The target was ADP-ribose pyrophosphatase YjhB, of the NUDIX family.

Target sequence: MSVDPRVDPAVSCVFVCHDDAGRVLLARRGAGARDEPGTWDTGAGALEHGESFADAVRREVREEYTAAALDVQTIGVRNILRSGSHWVAVVNAVRVDPAAVAIGEPHKFDELGWFALDALPSPLHSQLPATIELFRAAAR

Starting minibinder sequence: MRVIYTFKGKTAEEAVREFLKEYKESPFPIKPFTAVVLPKGDFSQVGENPEYDDADYLVVVYVD

The two are predicted to dock like this:
Amino acid sequence: MSVDPRVDPAVSCVFVCHDDAGRVLLARRGAGARDEPGTWDTGAGALEHGESFADAVRREVREEYTAAALDVQTIGVRNILRSGSHWVAVVNAVRVDPAAVAIGEPHKFDELGWFALDALPSPLHSQLPATIELFRAAAR
Amino acid sequence: MRVIYTFKGKTAEEAVREFLKEYKESPFPIKPFTAVVLPKGDFSQVGENPEYDDADYLVVVYVD
Repeated sequence: MSVDPRVDPAVSCVFVCHDDAGRVLLARRGAGARDEPGTWDTGAGALEHGESFADAVRREVREEYTAAALDVQTIGVRNILRSGSHWVAVVNAVRVDPAAVAIGEPHKFDELGWFALDALPSPLHSQLPATIELFRAAAR
Repeated sequence: MRVIYTFKGKTAEEAVREFLKEYKESPFPIKPFTAVVLPKGDFSQVGENPEYDDADYLVVVYVD
């Protein structure tokens, strides 16, 4: 794999949706997922040209979870290199109303769940542990 | 071992976008890294520096 430093990596906005009690919303990746079907992860979506991080998060949370982003806090950045791609993940903590949440993209996710940080489901997407550590640090 | 870089802004997005500009043109090694966004109440984690007085957020980059 080679990465051309003159080509901008794609930027993804990752969103860790949470309630007022510190639980996080995770979705189980279905058969239509790009990778790691059957694993639990947050949502994410590509940043579009001209879009702020908060606007991207608002749009994607509506699309993936049918919910409004009630508060968006950018908490970190991760560098993700995969075969054939390079993503820079801007990680956001996002407050949502649990009553508003549903699967918005059933072709990508087959289950949603709310989890305490000490009782996460199994198996986890390979990138989720690092994302959750950023969320833990921000919540302190 | 980690090398720490910092980027400042009046918003978290501004600080992250300053990091991304530098990253695009950067001598940073192409490796996994984690960068943390710190609001002003947490700047003590990286030590006192007058250059941060006019910032409300820092991005702090740790590289292996």

Every structure here came from a model, and every effect on binding was predicted from those structures rather than measured.

We begin with R17Y, in the binder's first helix. The original arginine lay against the target's F53 and made a hydrogen bond to the backbone of the target's E51. By the model, this variant was about as likely to bind as the starting design, which remained our reference, the best design so far.

The tyrosine kept the contact with F53 but lost the hydrogen bond, and the binder's E13 lost its own bond to the F53 backbone. Meanwhile, the binder's Y23 settled against the target's P9, and its V37 against the target's G76. Those gains may have offset the missing polar contacts.

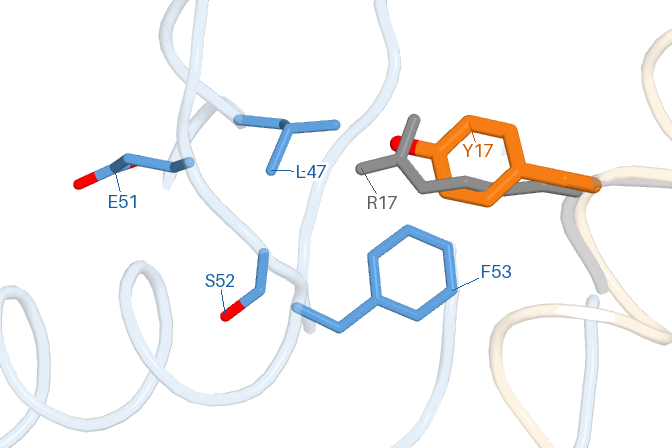
R17Y is shown with the old side chain in gray, the new one in orange, and the target's L47, E51, S52 and F53 in blue. These views use one predicted model apiece and draw its polar contacts as dashes; the discussion ignores those that don't recur across predictions.

One turn back along that helix came E13Y. The glutamate rested on the target's S52 and F53 and formed a hydrogen bond with the F53 backbone. The model judged this variant far less likely to bind, and the reference stood.

It could not place the complex with confidence, so we have no tyrosine contacts to inspect. Still, F53 sits at the start of a target helix, where exposed backbone NH groups often welcome a carboxylate. A bulky, neutral ring would probably be a poor replacement there.

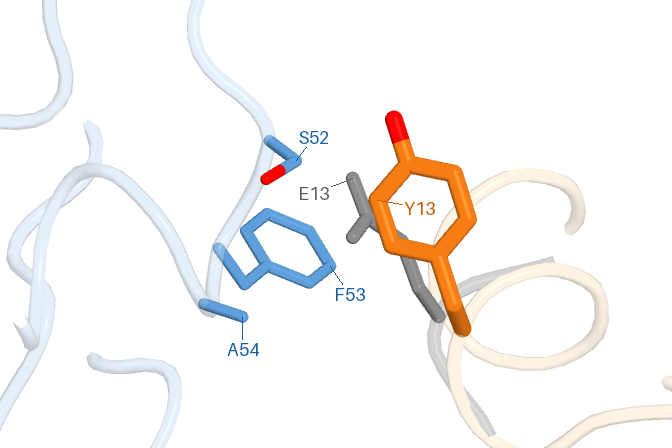
The E13Y substitution appears beside the target's S52, F53 and A54.

A35F took us to the binder's second strand. The alanine paired with the target's V77 through a backbone hydrogen bond and also nestled against that residue. With phenylalanine, binding became much less likely in the prediction, and the alanine stayed.

Again, no reliable arrangement of the two proteins emerged. Strands have to come close for their backbones to pair, and a plausible reading is that a large ring did not fit where a methyl group had been.

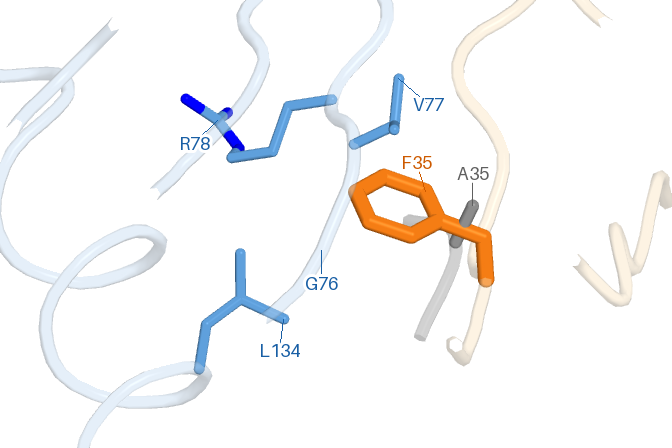
A35F is drawn with the target's G76, V77, R78 and L134.

I30N changed a binder loop, where the isoleucine only grazed the target's L81. The model found this variant more likely to bind, so it became the reference and N30 was carried forward.

The asparagine touched L81 just as lightly, and the new contact was elsewhere, between the binder's Y23 and the target's P9. A polar residue may have suited this loop better than a hydrophobic one with little to bury itself against. The contacts alone did not explain the gain, particularly since the same P9 contact had appeared with R17Y without a net benefit.

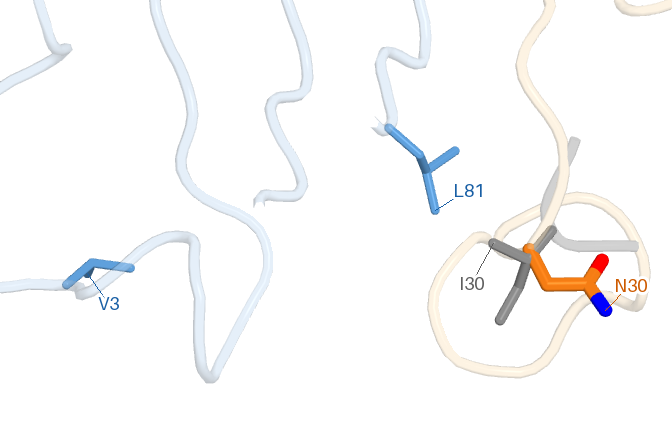
The loop substitution I30N is shown near the target's V3 and L81.

Back in the first helix, F19T replaced a phenylalanine that leaned on the target's V77. The predicted chance of binding hardly moved, and the reference was kept.

Threonine made no lasting contact with the target, so an aromatic contact had disappeared at no evident cost. Perhaps other binder residues, such as V16, covered V77 well enough. A residue can touch the target without being essential to the interface.

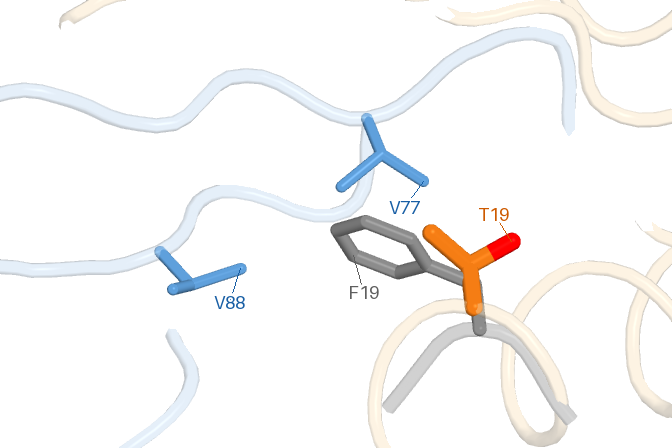
F19T is pictured alongside the target's V77 and V88.

With A35M, we returned to the paired strand. In the current reference, the alanine's one steady link to the target was its backbone hydrogen bond with V77. This variant was less likely to bind, by the model, and was set aside.

Methionine preserved the bond and added side-chain packing against V77. However, the binder's F19 lost its contact with V77, and the backbone of its P29 lost a hydrogen bond to the target's N79. Taken with the phenylalanine result, this suggested a cramped site, where a flexible chain could squeeze in only by disturbing its surroundings.

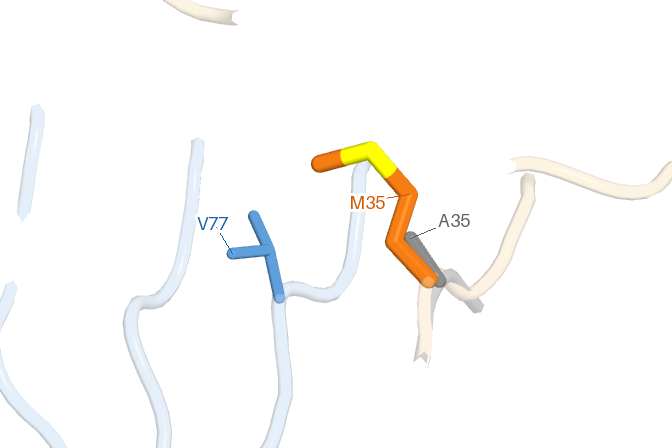
A close view shows A35M and the target's V77.

L20M altered a leucine in the first helix that brushed the target's F53 and V88. The model saw essentially no difference in how likely the two designs were to bind, so the leucine remained.

Methionine reached the target's V11, on the same largely nonpolar surface. One hydrophobic side chain of similar size apparently served as well as the other, and the new contact brought no clear advantage.

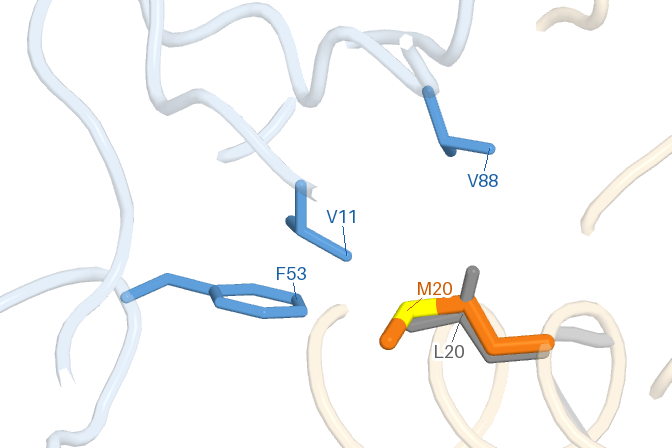
L20M is displayed among the target's V11, F53 and V88.

Next came V36R, in the second strand. The valine made only glancing contact with the target's I75, G76 and L134. Binding was more likely with arginine, according to the model, and this variant, carrying I30N/V36R, took over as the reference.

The arginine lay against L134 and A137, on a target helix beside the paired strands, and the binder's A12 picked up a contact with the target's T74. We tend to think of arginine as a charge, but it also has a long hydrocarbon stem. That stem probably bridged a gap that valine was too short to cross, while leaving the charged tip near solvent.

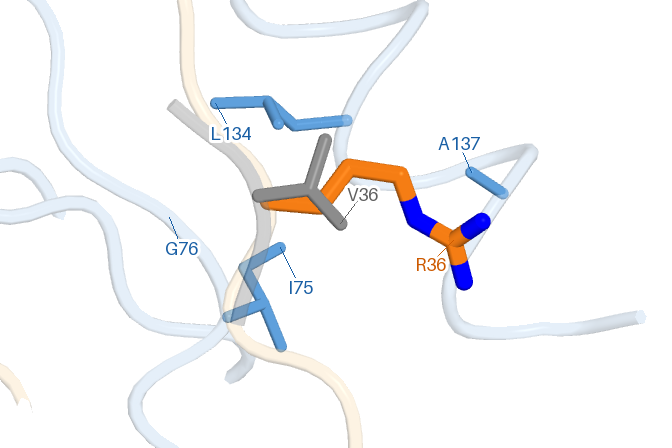
V36R is shown with the target's I75, G76, L134 and A137.

G9N lay in a binder loop, at a glycine with no consistent target contact. The model rated the variant more likely to bind, and the reference became G9N/I30N/V36R.

The asparagine did not engage the target either, but contacts shifted elsewhere. The binder's L20 and A35 now pressed against the target's V88 and V77, respectively. Its A12, V16 and Y23 lost their respective contacts with the target's T74, V90 and P9. Replacing a flexible glycine might have steadied the loop and slightly reseated the binder, though this mixed exchange offered no clear explanation.

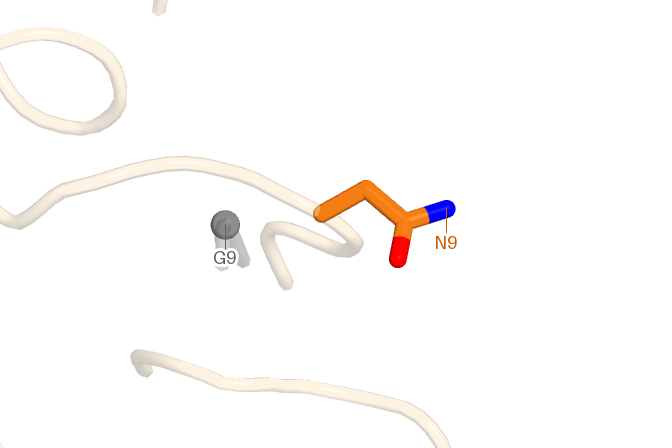
G9N is shown with the old binder laid onto the new pose, and no target residue close enough to draw.

R17H revisited the arginine that rested on the target's F53 and bonded to the backbone of its E51. Here the modelled likelihood of binding fell sharply, and the arginine was retained.

Histidine still touched F53 but gave up the hydrogen bond, while the binder's F33 gained a contact with the target's V77. Recall that tyrosine had lost the same bond with little consequence, although in an earlier reference. The missing bond therefore could not be the whole story. Perhaps the smaller histidine covered F53 less well than arginine or tyrosine, but the contacts left that unresolved.

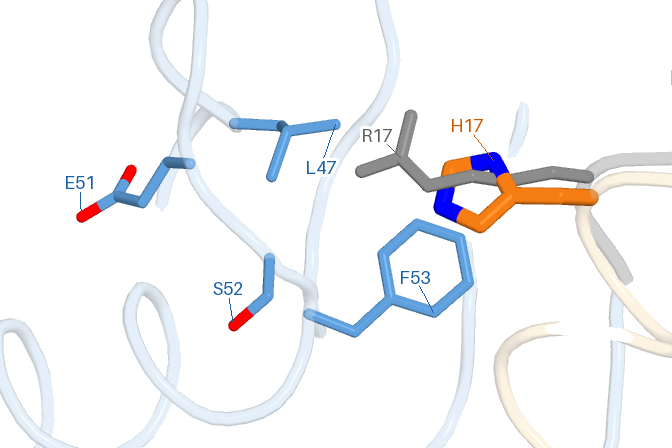
R17H appears next to the target's L47, E51, S52 and F53.

F33V changed a residue in the second strand that met the target's N79 in two ways, by backbone pairing and by side-chain packing. The variant came out far less likely to bind in the model, leaving the reference as it was.

Valine maintained the backbone hydrogen bond but no longer lay against N79, and the binder's A35 lost its packing with the target's V77. Valine is normally comfortable in a strand, so the likelier problem was the loss of the broad ring and the support it gave the neighboring interface.

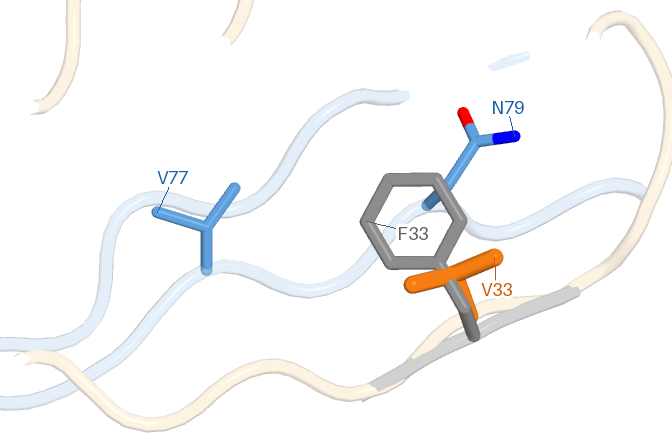
The view shows F33V with the target's V77 and N79.

F33L put a different side chain in place of that same phenylalanine, with its backbone bond and packing against the target's N79. By the model, leucine also made binding much less likely, and F33 stayed.

The backbone bond survived, and the same two packing contacts disappeared. The binder's Y23 now touched N79 and formed a hydrogen bond with it, but that did not make up the loss. Since two aliphatic residues had fared similarly, hydrophobicity alone seemed insufficient here, and the size or flat shape of the ring probably mattered.

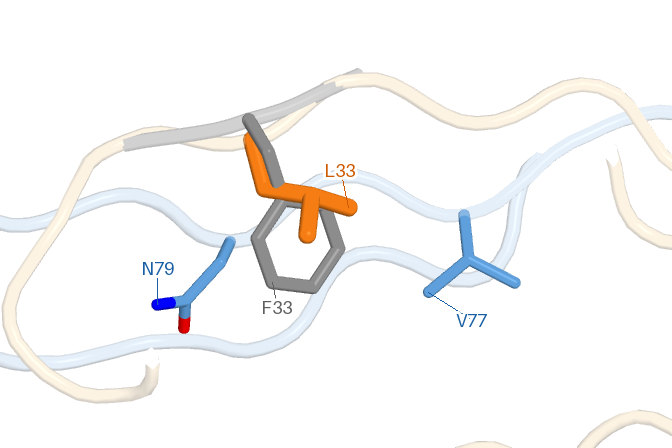
F33L is drawn beside the target's V77 and N79.

Just before that strand, P32I replaced a loop proline that lightly touched the target's N79 and L81. The prediction was a design less likely to bind, and the substitution was not kept.

Isoleucine made the same faint contacts, while farther along the strand the binder's V37 lost its contact with the target's T74. Proline restricts the backbone, so it may have helped set up the strand for pairing, a role that direct contacts would not reveal.

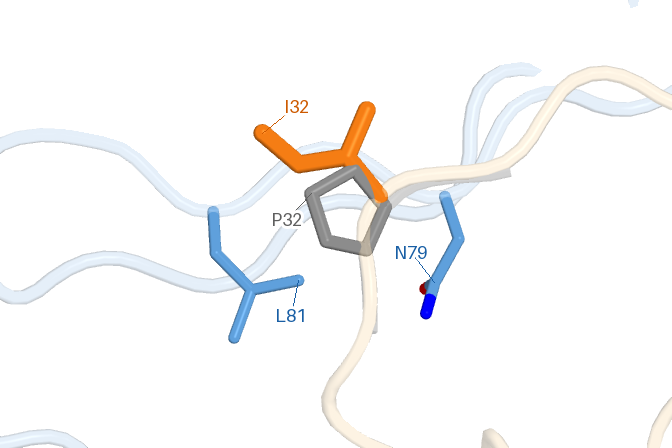
P32I is pictured near the target's N79 and L81.

Y23E returned us to the first helix. In this reference, the tyrosine only skimmed the target's P9, N79, H86 and V88. Glutamate left the design less likely to bind, by the model, so the tyrosine was preserved.

The new residue found no stable partner on the target. The binder also lost the hydrogen bond from its P29 backbone to the target's N79, and the packing of its A35 against the target's V77. The ring may have filled space and supported those contacts in a way that a shorter, charged side chain could not.

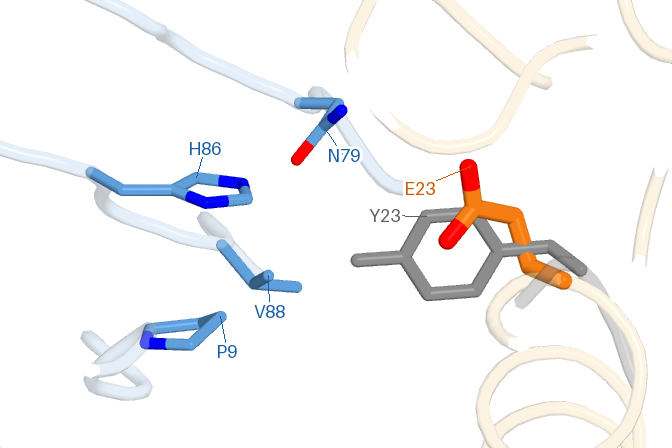
Y23E is shown among the target's P9, N79, H86 and V88.

In the binder's second helix, D42T replaced an aspartate that formed a salt bridge with the target's R140. The variant was no more or less likely to bind, as far as the model could tell, and the reference was unchanged.

Threonine lost the bridge and formed nothing steady in its place. R140 sits at the very end of the target sequence, and a charge pair in such a position may contribute little because water competes for both partners.

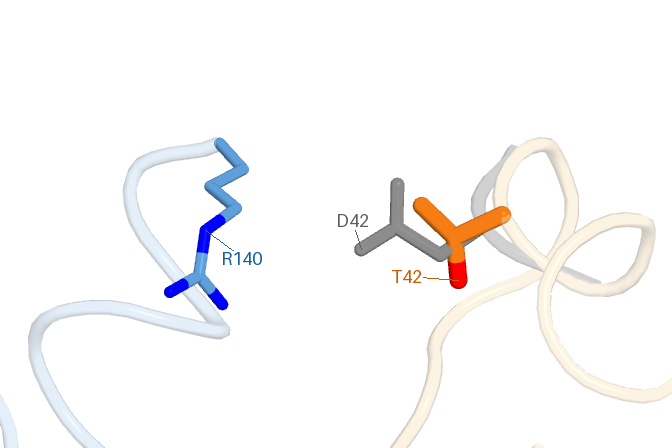
D42T appears with the target's R140.

Next door, G41D changed a glycine that had no regular contact with the target. The modelled prospects of binding stayed about level, and the substitution was not carried forward.

Aspartate did not reach the target either. The position seemed to tolerate an added side chain and a negative charge, presumably because it lay outside the interface.

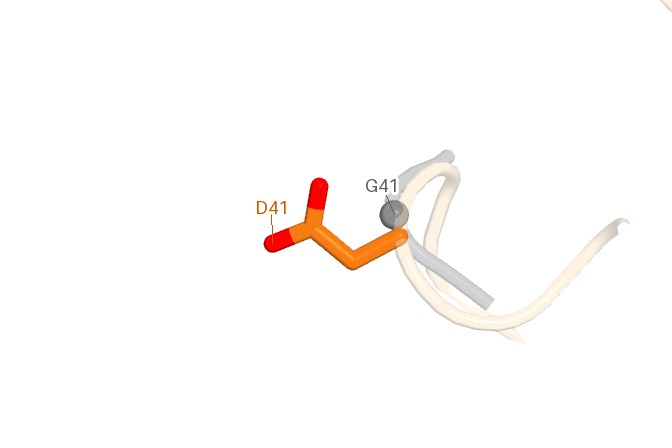
A close-up shows G41D, with no target residue near enough to be drawn.

The best design overall was therefore G9N/I30N/V36R. By the model, it was far more likely to bind than the starting design, and its interface was predicted with confidence. In that complex, the binder's R36 also made a hydrogen bond to the backbone of the target's A137.

Final sequence: MRVIYTFKNKTAEEAVREFLKEYKESPFPNKPFTARVLPKGDFSQVGENPEYDDADYLVVVYVD

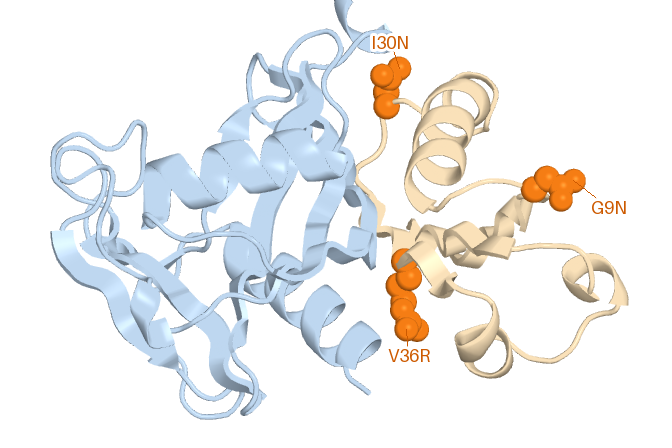
The whole final complex shows the target in pale blue, the binder in pale orange, and the side chains changed by G9N/I30N/V36R as orange spheres.

So what did this target want? The predictions favored a binder strand paired along its I75, V77 and N79, through the backbones of binder residues 37, 35 and 33. On that strand, they favored phenylalanine at 33 against the target's N79, a small alanine at 35 beside its V77, and a long arginine at 36 reaching its L134 and A137. Proline at 32 and asparagines at 9 and 30 were preferred in the binder's loops, probably for indirect reasons.

The binder's first helix supplied the other main part of the modelled interface. There, the predictions favored glutamate at 13 by the target's F53 backbone, arginine at 17 against F53 with tyrosine tolerated, and a ring at 23. Position 20 accepted leucine or methionine, and the binder's V16 touched the target's F53 and V77 but was never varied. The substitutions at binder positions 19, 41 and 42 mattered little, even when a salt bridge was lost. What the predictions argued against was bulk at 35, smaller aliphatic residues at 33, tyrosine at 13, histidine at 17, glutamate at 23 and isoleucine in place of the proline at 32.